Mutating a minibinder against a phosphohistidine phosphatase

The target was phosphohistidine phosphatase from Marinobacterium.

Target sequence: MKILTLIRHAKSSWADPALADFERPLNHRGQRDLPGLVQRMQRQGPRPDQLHYSPALRTRLTAEPLKDAFNLHDDEALCSPTLYEADASALLDVLRRLPNSVNHTMLVGHNPGLLELVQQLCPEAPERLPTGTIIQLQLMISHWSALQCGCARKLWLDYPKLHRSARK

Starting binder sequence: MELEEISRREWDRLEEDAIPLPMSEEELEELERYFEGEGALLRYWKYPIPDGFIYAFLFKDGRYKFYRAKRRKR

In silico complex, binder last:
Amino acid sequence: MKILTLIRHAKSSWADPALADFERPLNHRGQRDLPGLVQRMQRQGPRPDQLHYSPALRTRLTAEPLKDAFNLHDDEALCSPTLYEADASALLDVLRRLPNSVNHTMLVGHNPGLLELVQQLCPEAPERLPTGTIIQLQLMISHWSALQCGCARKLWLDYPKLHRSARK
Amino acid sequence: MELEEISRREWDRLEEDAIPLPMSEEELEELERYFEGEGALLRYWKYPIPDGFIYAFLFKDGRYKFYRAKRRKR
Repeated sequence: MKILTLIRHAKSSWADPALADFERPLNHRGQRDLPGLVQRMQRQGPRPDQLHYSPALRTRLTAEPLKDAFNLHDDEALCSPTLYEADASALLDVLRRLPNSVNHTMLVGHNPGLLELVQQLCPEAPERLPTGTIIQLQLMISHWSALQCGCARKLWLDYPKLHRSARK
Repeated sequence: MELEEISRREWDRLEEDAIPLPMSEEELEELERYFEGEGALLRYWKYPIPDGFIYAFLFKDGRYKFYRAKRRKR
């Protein structure tokens, strides 16, 4: 039995139109929301065996505090160029190659590919994944290579709007 | 319907806070005709924006294309 936790990067900045897309940082809201996202992910758990993330600045800035919070070693937190703006097929290719010793994978990526992936895997998929969303899936498979349409059930869905009135 | 192709970057900017809308069968048929020469559609998403709508289309060959449409005044 495998767990897949998918995270859409925190809210990014559009303030500087001269920046390449790859270089856009988090905006103030994304920066503000990120500590709570990390804390709630820690509380939910479990510790991932691997964290995969896109090399874009916004995904790296989202992934780094997750790596730190779970005390992941460098060989457990993997940045892959193929995840930048990946579609569901590219995401599935990465996931299907995971070793069976990995039981929980966390991935920080982009829409629309993340949403597409969730909608393929999970019959109860949400209609959208806002920035800063965490969706945790229980995969009804014994090998990552068997990852296929309809194999997941939703364990947890979290996003910043759920916590707008949170005082801490 | 008048569609303007937009970059992935512009779609990302507009979609980030949007709430998805359903498509009617009539709208879907119109869009499928619009894309006849592009290849088969696999999935699509529609979102409102202040002055109209934006769309993302995934074709069966794995390509995404992104569009904006203005609401008609009349």

All structures and effects on binding described here were computed, and none was measured.

The first mutant combined Asp12Ser, Ala18Lys, Tyr47His and Phe66Tyr. Its predicted engagement of the target waned compared with the starting design, which remained the baseline. In that design, binder Asp12 lay against target Trp14 and binder Phe66 against target Pro112. The backbone of binder Ala18 hydrogen-bonded to target Arg128, and binder Tyr47 grazed target Leu115. The mutant could not be placed reliably on the target, so its new contacts were unknown and no single mutation could be blamed.

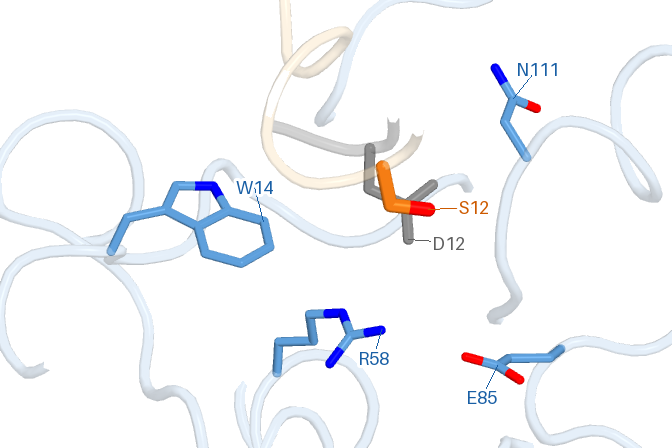
Binder Asp12Ser near target Trp14, Glu85 and Asn111, with the old side chain in gray, the new one in orange and target residues in blue. Each close-up shows one of several predicted models, with close polar atoms joined by dashes; the description keeps to bonds found in a majority of the models.

The next mutant carried Arg8Tyr, Asp12Asn and Tyr64Phe. Relative to the baseline, these were predicted to disfavor complex formation. Binder Arg8 had rested on target Glu85 and hydrogen-bonded to the backbone of target Asn111, while binder Tyr64, in a loop, had hydrogen-bonded to target Glu116. Tyrosine lacks arginine's positive charge, and phenylalanine lacks tyrosine's hydroxyl. The target's acidic residues may therefore have lost suitable partners, although the modelled complex was too uncertain to show it.

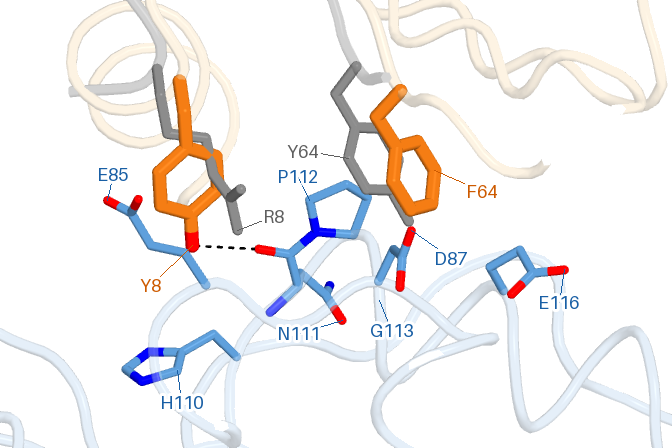
Binder Tyr64Phe and Arg8Tyr with target Glu85, Asp87, Asn111, Pro112 and Glu116.

With Asp12Ser, Glu15Ser and Trp45Phe included, the binder was expected to underperform the baseline. Glu15, on the binder's first helix, had formed a salt bridge with target Arg8. Trp45, on its first strand, had covered target Leu115 and Glu116 and hydrogen-bonded to target Gln119. No dependable arrangement emerged for the mutant, but serine cannot form a salt bridge and phenylalanine has no ring NH to donate a hydrogen bond, so either loss could have mattered.

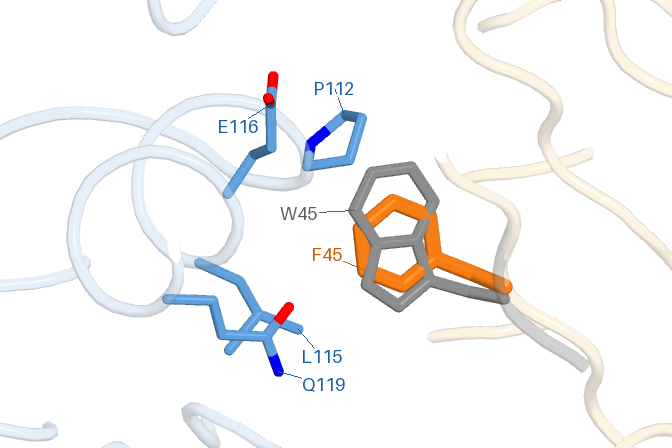
Binder Trp45Phe with target Pro112, Leu115, Glu116 and Gln119.

The binder with Asp12Tyr, Arg13Gln, Ala18Leu and Pro20Arg was a weaker predicted hit than the baseline. Binder Asp12 and Arg13 had both leaned on target Trp14, and Pro20, in the loop after the binder's first helix, had sat against target Glu127 and Arg128. A bulky tyrosine might have crowded the tryptophan, or the loop might have loosened without proline. The mutant's position on the target was unresolved, leaving both ideas untested.

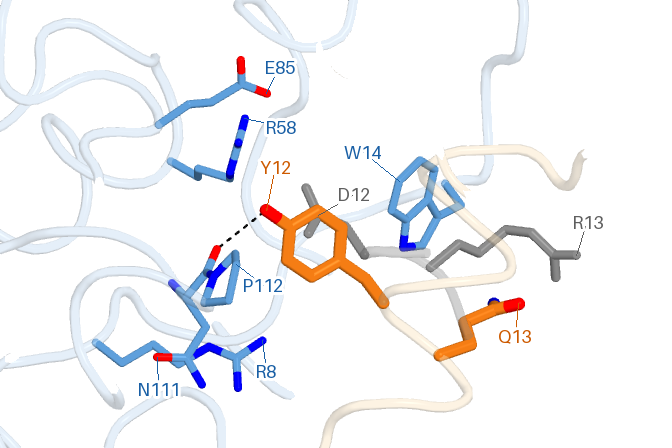
Binder Asp12Tyr and Arg13Gln with target Arg8, Trp14, Glu85 and Asn111.

Carrying Glu16Asp, Ala18Trp and Leu58Asn, the binder was impaired in modelled binding relative to the baseline. Binder Glu16 had reached from the first helix to hydrogen-bond with target Trp14 and the backbone of target Ser12. Leu58, on the binder's second strand, had touched target Glu116. Aspartate keeps glutamate's charge but is one carbon shorter, so it may have fallen short of those partners. Without a trustworthy structure, the other mutations were equally open to suspicion.

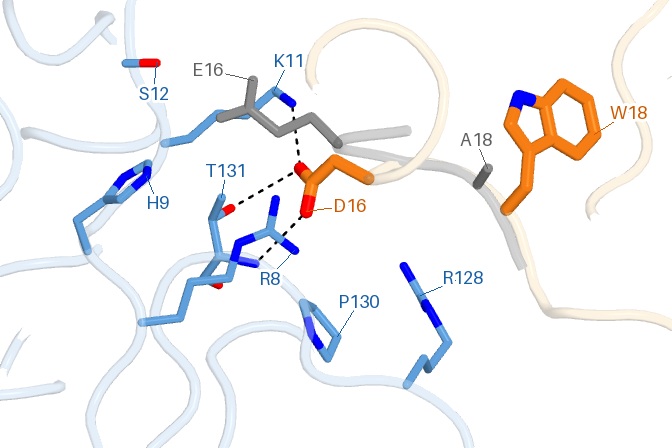
Binder Glu16Asp and Ala18Trp with target Lys11, Ser12, Arg128 and Thr131.

Arg9Gln, Glu16Met, Tyr47Phe and Tyr64Phe came next. This mutant's computed affinity was lower than the baseline's, and how it would sit on the target was unclear. Binder Arg9 had lain against target Trp14 and hydrogen-bonded to the backbone of target Leu19, whereas binder Tyr47 had made only marginal contact. Methionine and phenylalanine roughly preserve the size of binder Glu16 and Tyr64 but remove their hydrogen-bonding groups, which offered one plausible explanation.

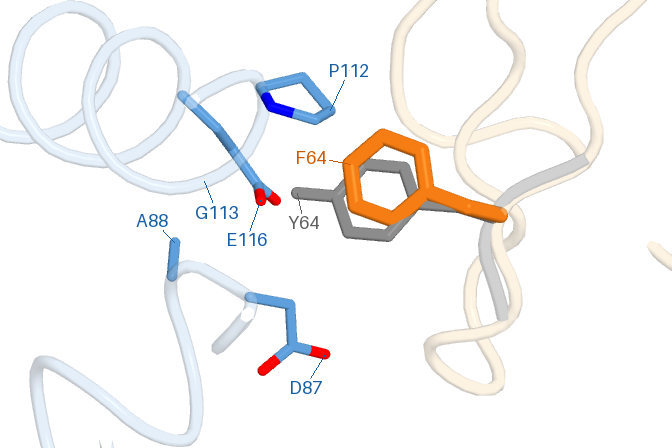
Binder Tyr64Phe, overlaid on the baseline's pose, with target Asp87, Pro112, Gly113 and Glu116.

Arg43Lys was tried alone. Predicted engagement of the target stayed about the same, and the baseline was kept. Arg43, on the binder's first strand, had pressed against target Gln119 and hydrogen-bonded to it, while the lysine only brushed target Gln120. This suggested that the bond to Gln119 was dispensable, at least when the position kept a long, positively charged side chain.

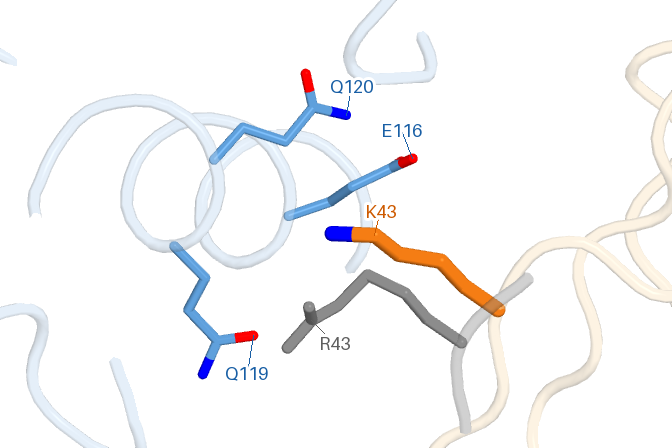
Binder Arg43Lys with target Glu116, Gln119 and Gln120.

Relative to the baseline, Asp12Asn, Phe35Leu, Ala40Pro and Lys65Arg together were predicted to disfavor complex formation, and they yielded no reliable bound structure. Of the original residues, only binder Asp12 had been in steady contact with the target. It sat near target Asp21 and Glu85, so removing its negative charge might have been expected to ease repulsion. Either that did not help, or the other mutations outweighed it, perhaps by disturbing the binder's fold.

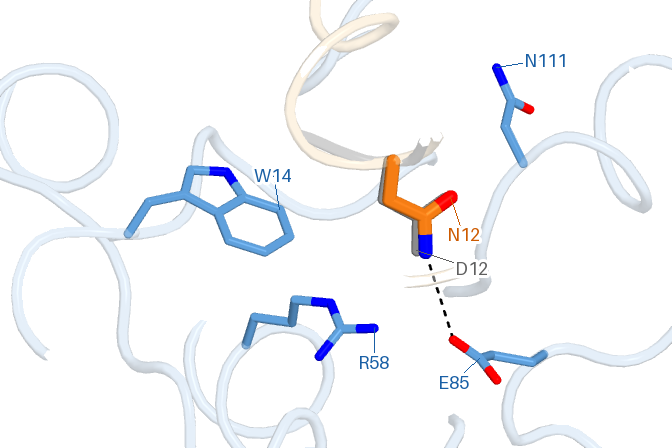
Binder Asp12Asn with target Trp14, Arg58, Glu85 and Asn111.

With Arg9Leu, Arg13Tyr, Ile19Lys and Leu42Ala in place, the binder was expected to bind less well than the baseline. Binder Arg9 and Arg13, a helical turn apart, had both contacted target Trp14. Binder Ile19 and Leu42 had only skimmed target Arg128 and Glu116, respectively. Replacing both arginines may have spoiled the fit around the tryptophan, but the new contacts could not be established.

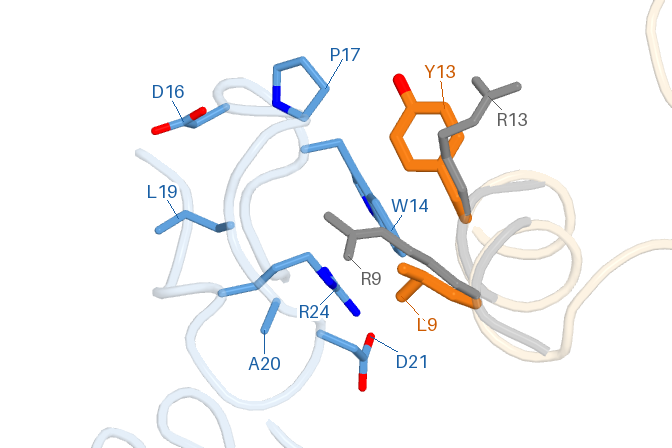
Binder Arg9Leu and Arg13Tyr, overlaid on the baseline's pose, with target Trp14, Leu19, Asp21 and Arg24.

The binder with Glu2Lys, Arg9Gln and Leu58Lys was a far stronger predicted hit than the baseline, and it became the new baseline. Where binder Leu58 had simply rested on target Glu116, lysine kept that contact and added salt bridges to target Asp87 and Glu116. Lysine suits such a site because its hydrocarbon stem can pack while its charged tip pairs with acids. Binder Gln9 gave up the hydrogen bond to target Leu19 but lay against target Trp14 and Asp21, and it no longer put a positive charge near target Arg24.

Binder position 2 had no steady target contact before or after. Elsewhere, binder Arg8 gained a salt bridge to target Glu85 and a hydrogen bond to that residue's backbone, and binder Arg43 shifted its packing from target Gln119 to Glu116. Better charge matching was a likely cause of the gain, though no mutation was isolated. Arg9Gln had also appeared in an earlier, weaker mutant, which showed how little a group's outcome can say about each member.

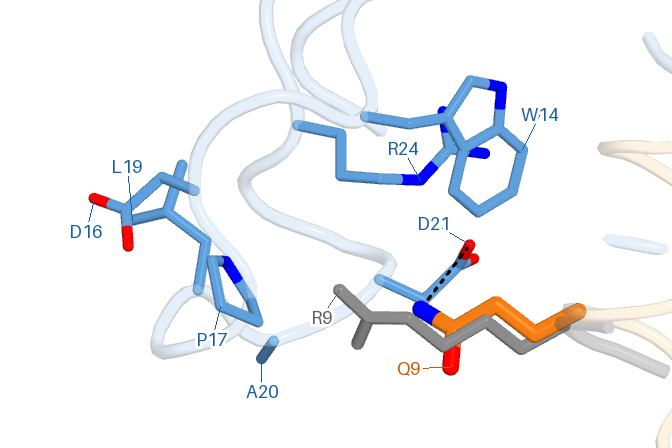
Binder Arg9Gln with target Trp14, Leu19, Asp21 and Arg24.

Carrying Phe57Leu as its only further mutation, the binder was improved in predicted binding over the baseline, and the mutation was kept. Neither side chain at this position on the binder's second strand made steady contact with the target, so the contacts did not explain the gain. The smaller residue may have subtly changed how the strand bearing Lys58 settled.

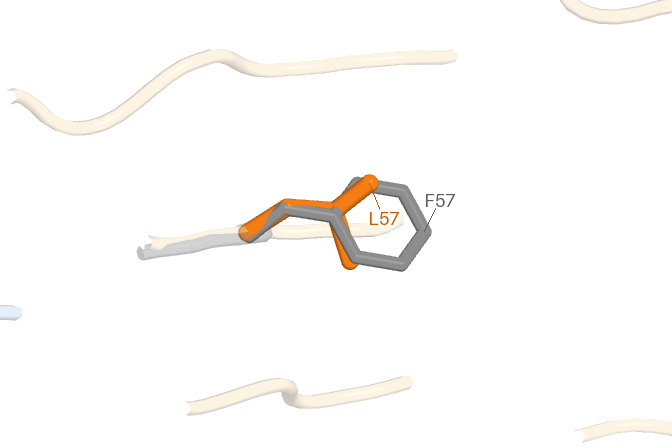
Binder Phe57Leu, with no target residue close enough to be drawn.

The Arg43Phe mutant's computed affinity was lower than the baseline's, and it was set aside. Binder Arg43 had lain against target Glu116, and the phenylalanine touched both that residue and target Gln120. Farther away, binder Glu16 lost its hydrogen bond to target Trp14. Since lysine had earlier been tolerated at position 43, a positive charge near this acidic patch seemed more useful than added packing from a neutral ring.

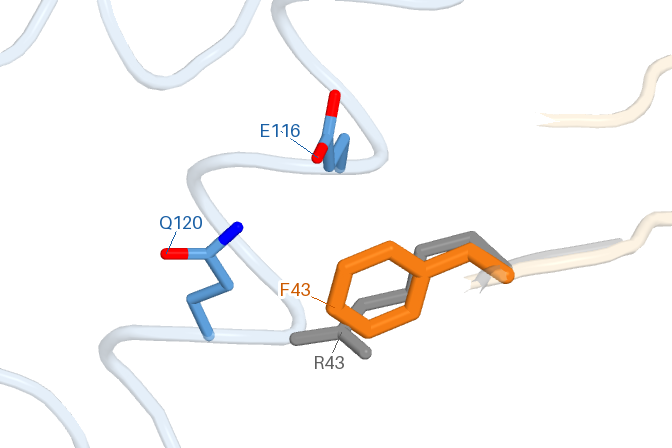
Binder Arg43Phe with target Glu116 and Gln120.

Another mutant combined Asp17Glu, Ala40Lys, Ile49Thr and Arg63Lys, all in binder loops. Its predicted engagement of the target intensified, and it replaced the baseline. Binder Glu17 kept the salt bridge that aspartate had made with target Lys11, and the other mutated positions still had no lasting target contact. Binder Arg43 gained contact with target Gln120, while binder Trp11 lost contact with target Asn111. Glutamate's longer reach may have eased the pairing with Lys11, but the contacts gave no clear explanation and did not single out any mutation.

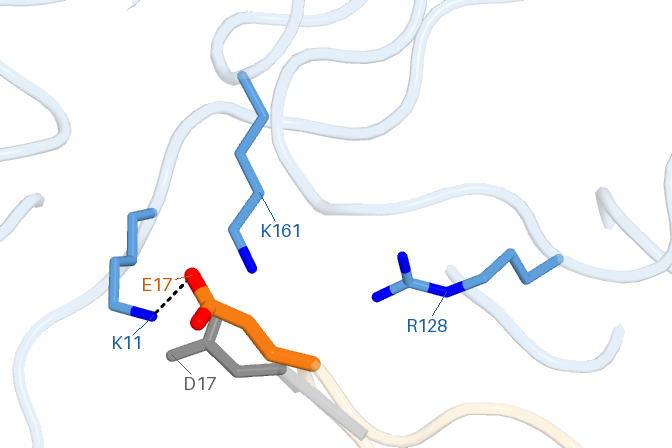
Binder Asp17Glu with target Lys11, Arg128 and Lys161.

Relative to that baseline, Asp12Gly, Glu15Val, Arg43Leu and Lys58Asp were predicted to disfavor complex formation strongly. They removed the side chains behind the salt bridges from binder Glu15 to target Arg8, from binder Arg43 to target Glu116, and from binder Lys58 to target Asp87 and Glu116. No credible docked structure was obtained. Still, aspartate at position 58 would probably be repelled by the acids that had attracted lysine, and glycine tends to destabilize a helix.

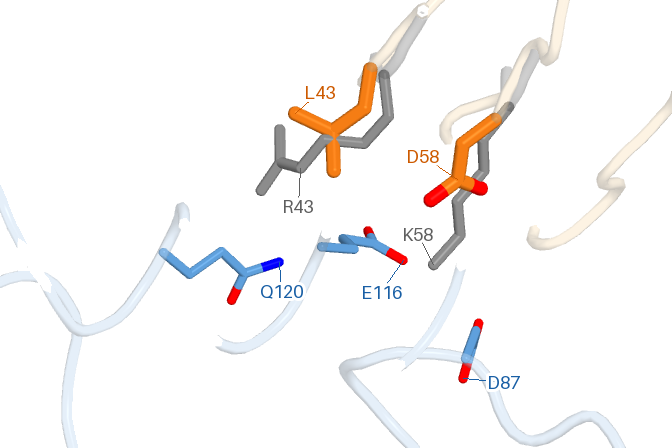
Binder Arg43Leu and Lys58Asp, overlaid on the baseline's pose, with target Asp87, Glu116 and Gln120.

With Ile19Asn, Arg43Gln and Tyr64Asp included, the binder was expected to fall far short of the baseline. Binder Ile19 had scarcely reached the target, but binder Tyr64 had spread across target Asp87, Pro112, Gly113 and Glu116, hydrogen-bonding to the last. Aspartate replaced that broad ring with a small negative group, just as glutamine removed the positive charge at position 43. Lost packing and repulsion from the acidic patch were plausible causes, though the mutant's placement was uncertain.

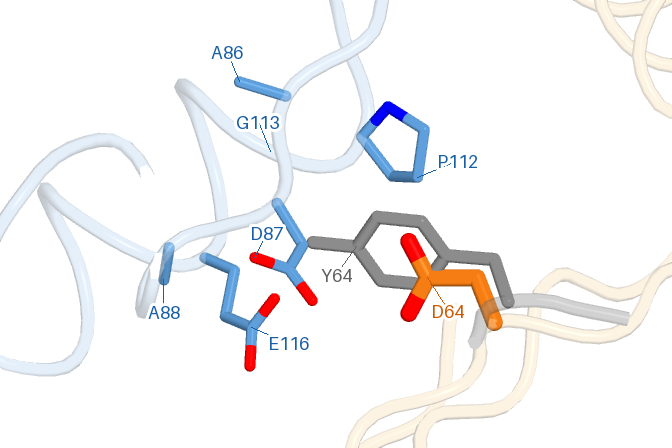
Binder Tyr64Asp with target Asp87, Pro112, Gly113 and Glu116.

The binder with Pro20Ala alone was a far weaker predicted hit than the baseline, so proline stayed. Binder Pro20 had fitted against target Glu127 and Arg128, whereas alanine reached only Arg128. The effects also spread. Binder Glu16 lost its salt bridge to target Lys11 and its hydrogen bond to target Trp14, and binder Arg43 lost its salt bridge to target Glu116. New backbone-mediated hydrogen bonds from binder Glu16 to target Lys11 and Ser12 did not compensate, nor did renewed contact between binder Trp11 and target Asn111. Proline's ring restricts the backbone, so it may have held the loop in a shape that aligned the wider interface.

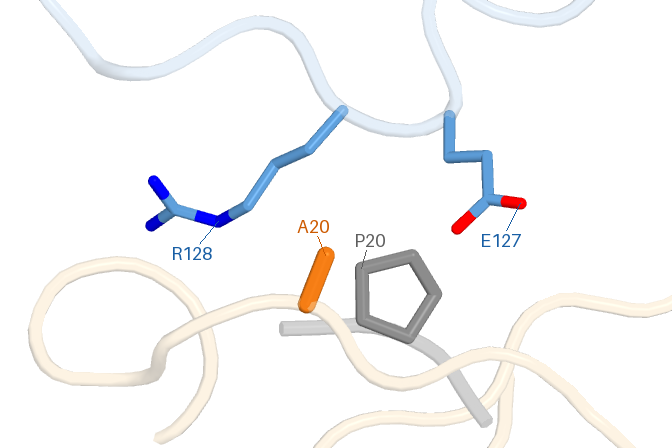
Binder Pro20Ala with target Glu127 and Arg128.

The best design overall carried Glu2Lys, Arg9Gln, Asp17Glu, Ala40Lys, Ile49Thr, Phe57Leu, Leu58Lys and Arg63Lys. It was predicted to bind far better than the starting design, and its interface was modelled with confidence.

Final binder sequence: MKLEEISRQEWDRLEEEAIPLPMSEEELEELERYFEGEGKLLRYWKYPTPDGFIYALKFKDGKYKFYRAKRRKR

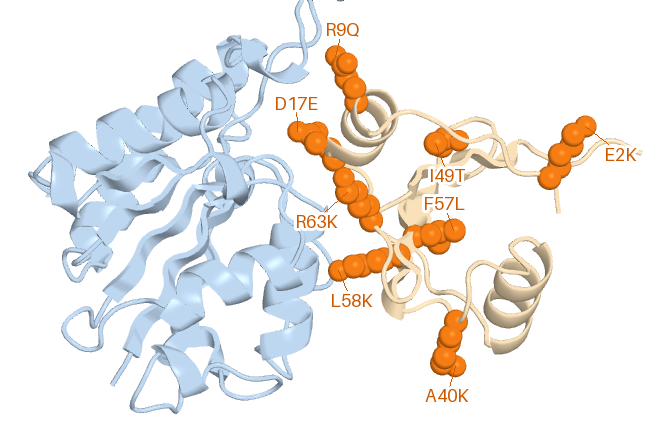
The whole final complex, with the target in pale blue, the binder in pale orange and side chains that differ from the start as orange spheres.

The predictions favored a binder that met the target's acidic residues with positive charge: Lys58 at target Asp87 and Glu116, Arg43 at target Glu116, and Arg8 at target Glu85. Lysine also served at position 43 in the starting design. The binder's aromatic Trp11, Trp45, Tyr64 and Phe66 gathered around target Pro112, with Trp45 and Tyr64 adding hydrogen bonds. Where the target was basic, the favored binder was acidic, with Glu15 facing target Arg8, and Glu16 and Glu17 facing target Lys11. Its neutral Gln9 joined Asp12 and Arg13 against target Trp14.

Single mutations gave the firmest guidance, favoring proline over alanine at binder position 20, leucine over phenylalanine at 57, and arginine over phenylalanine at 43. More tentatively, the combined mutants' predictions argued against putting acids at 58 or 64, removing the polar groups at 15, 16, 45 or 64, or assuming that Asp12 needed replacing merely because it lay near a like charge.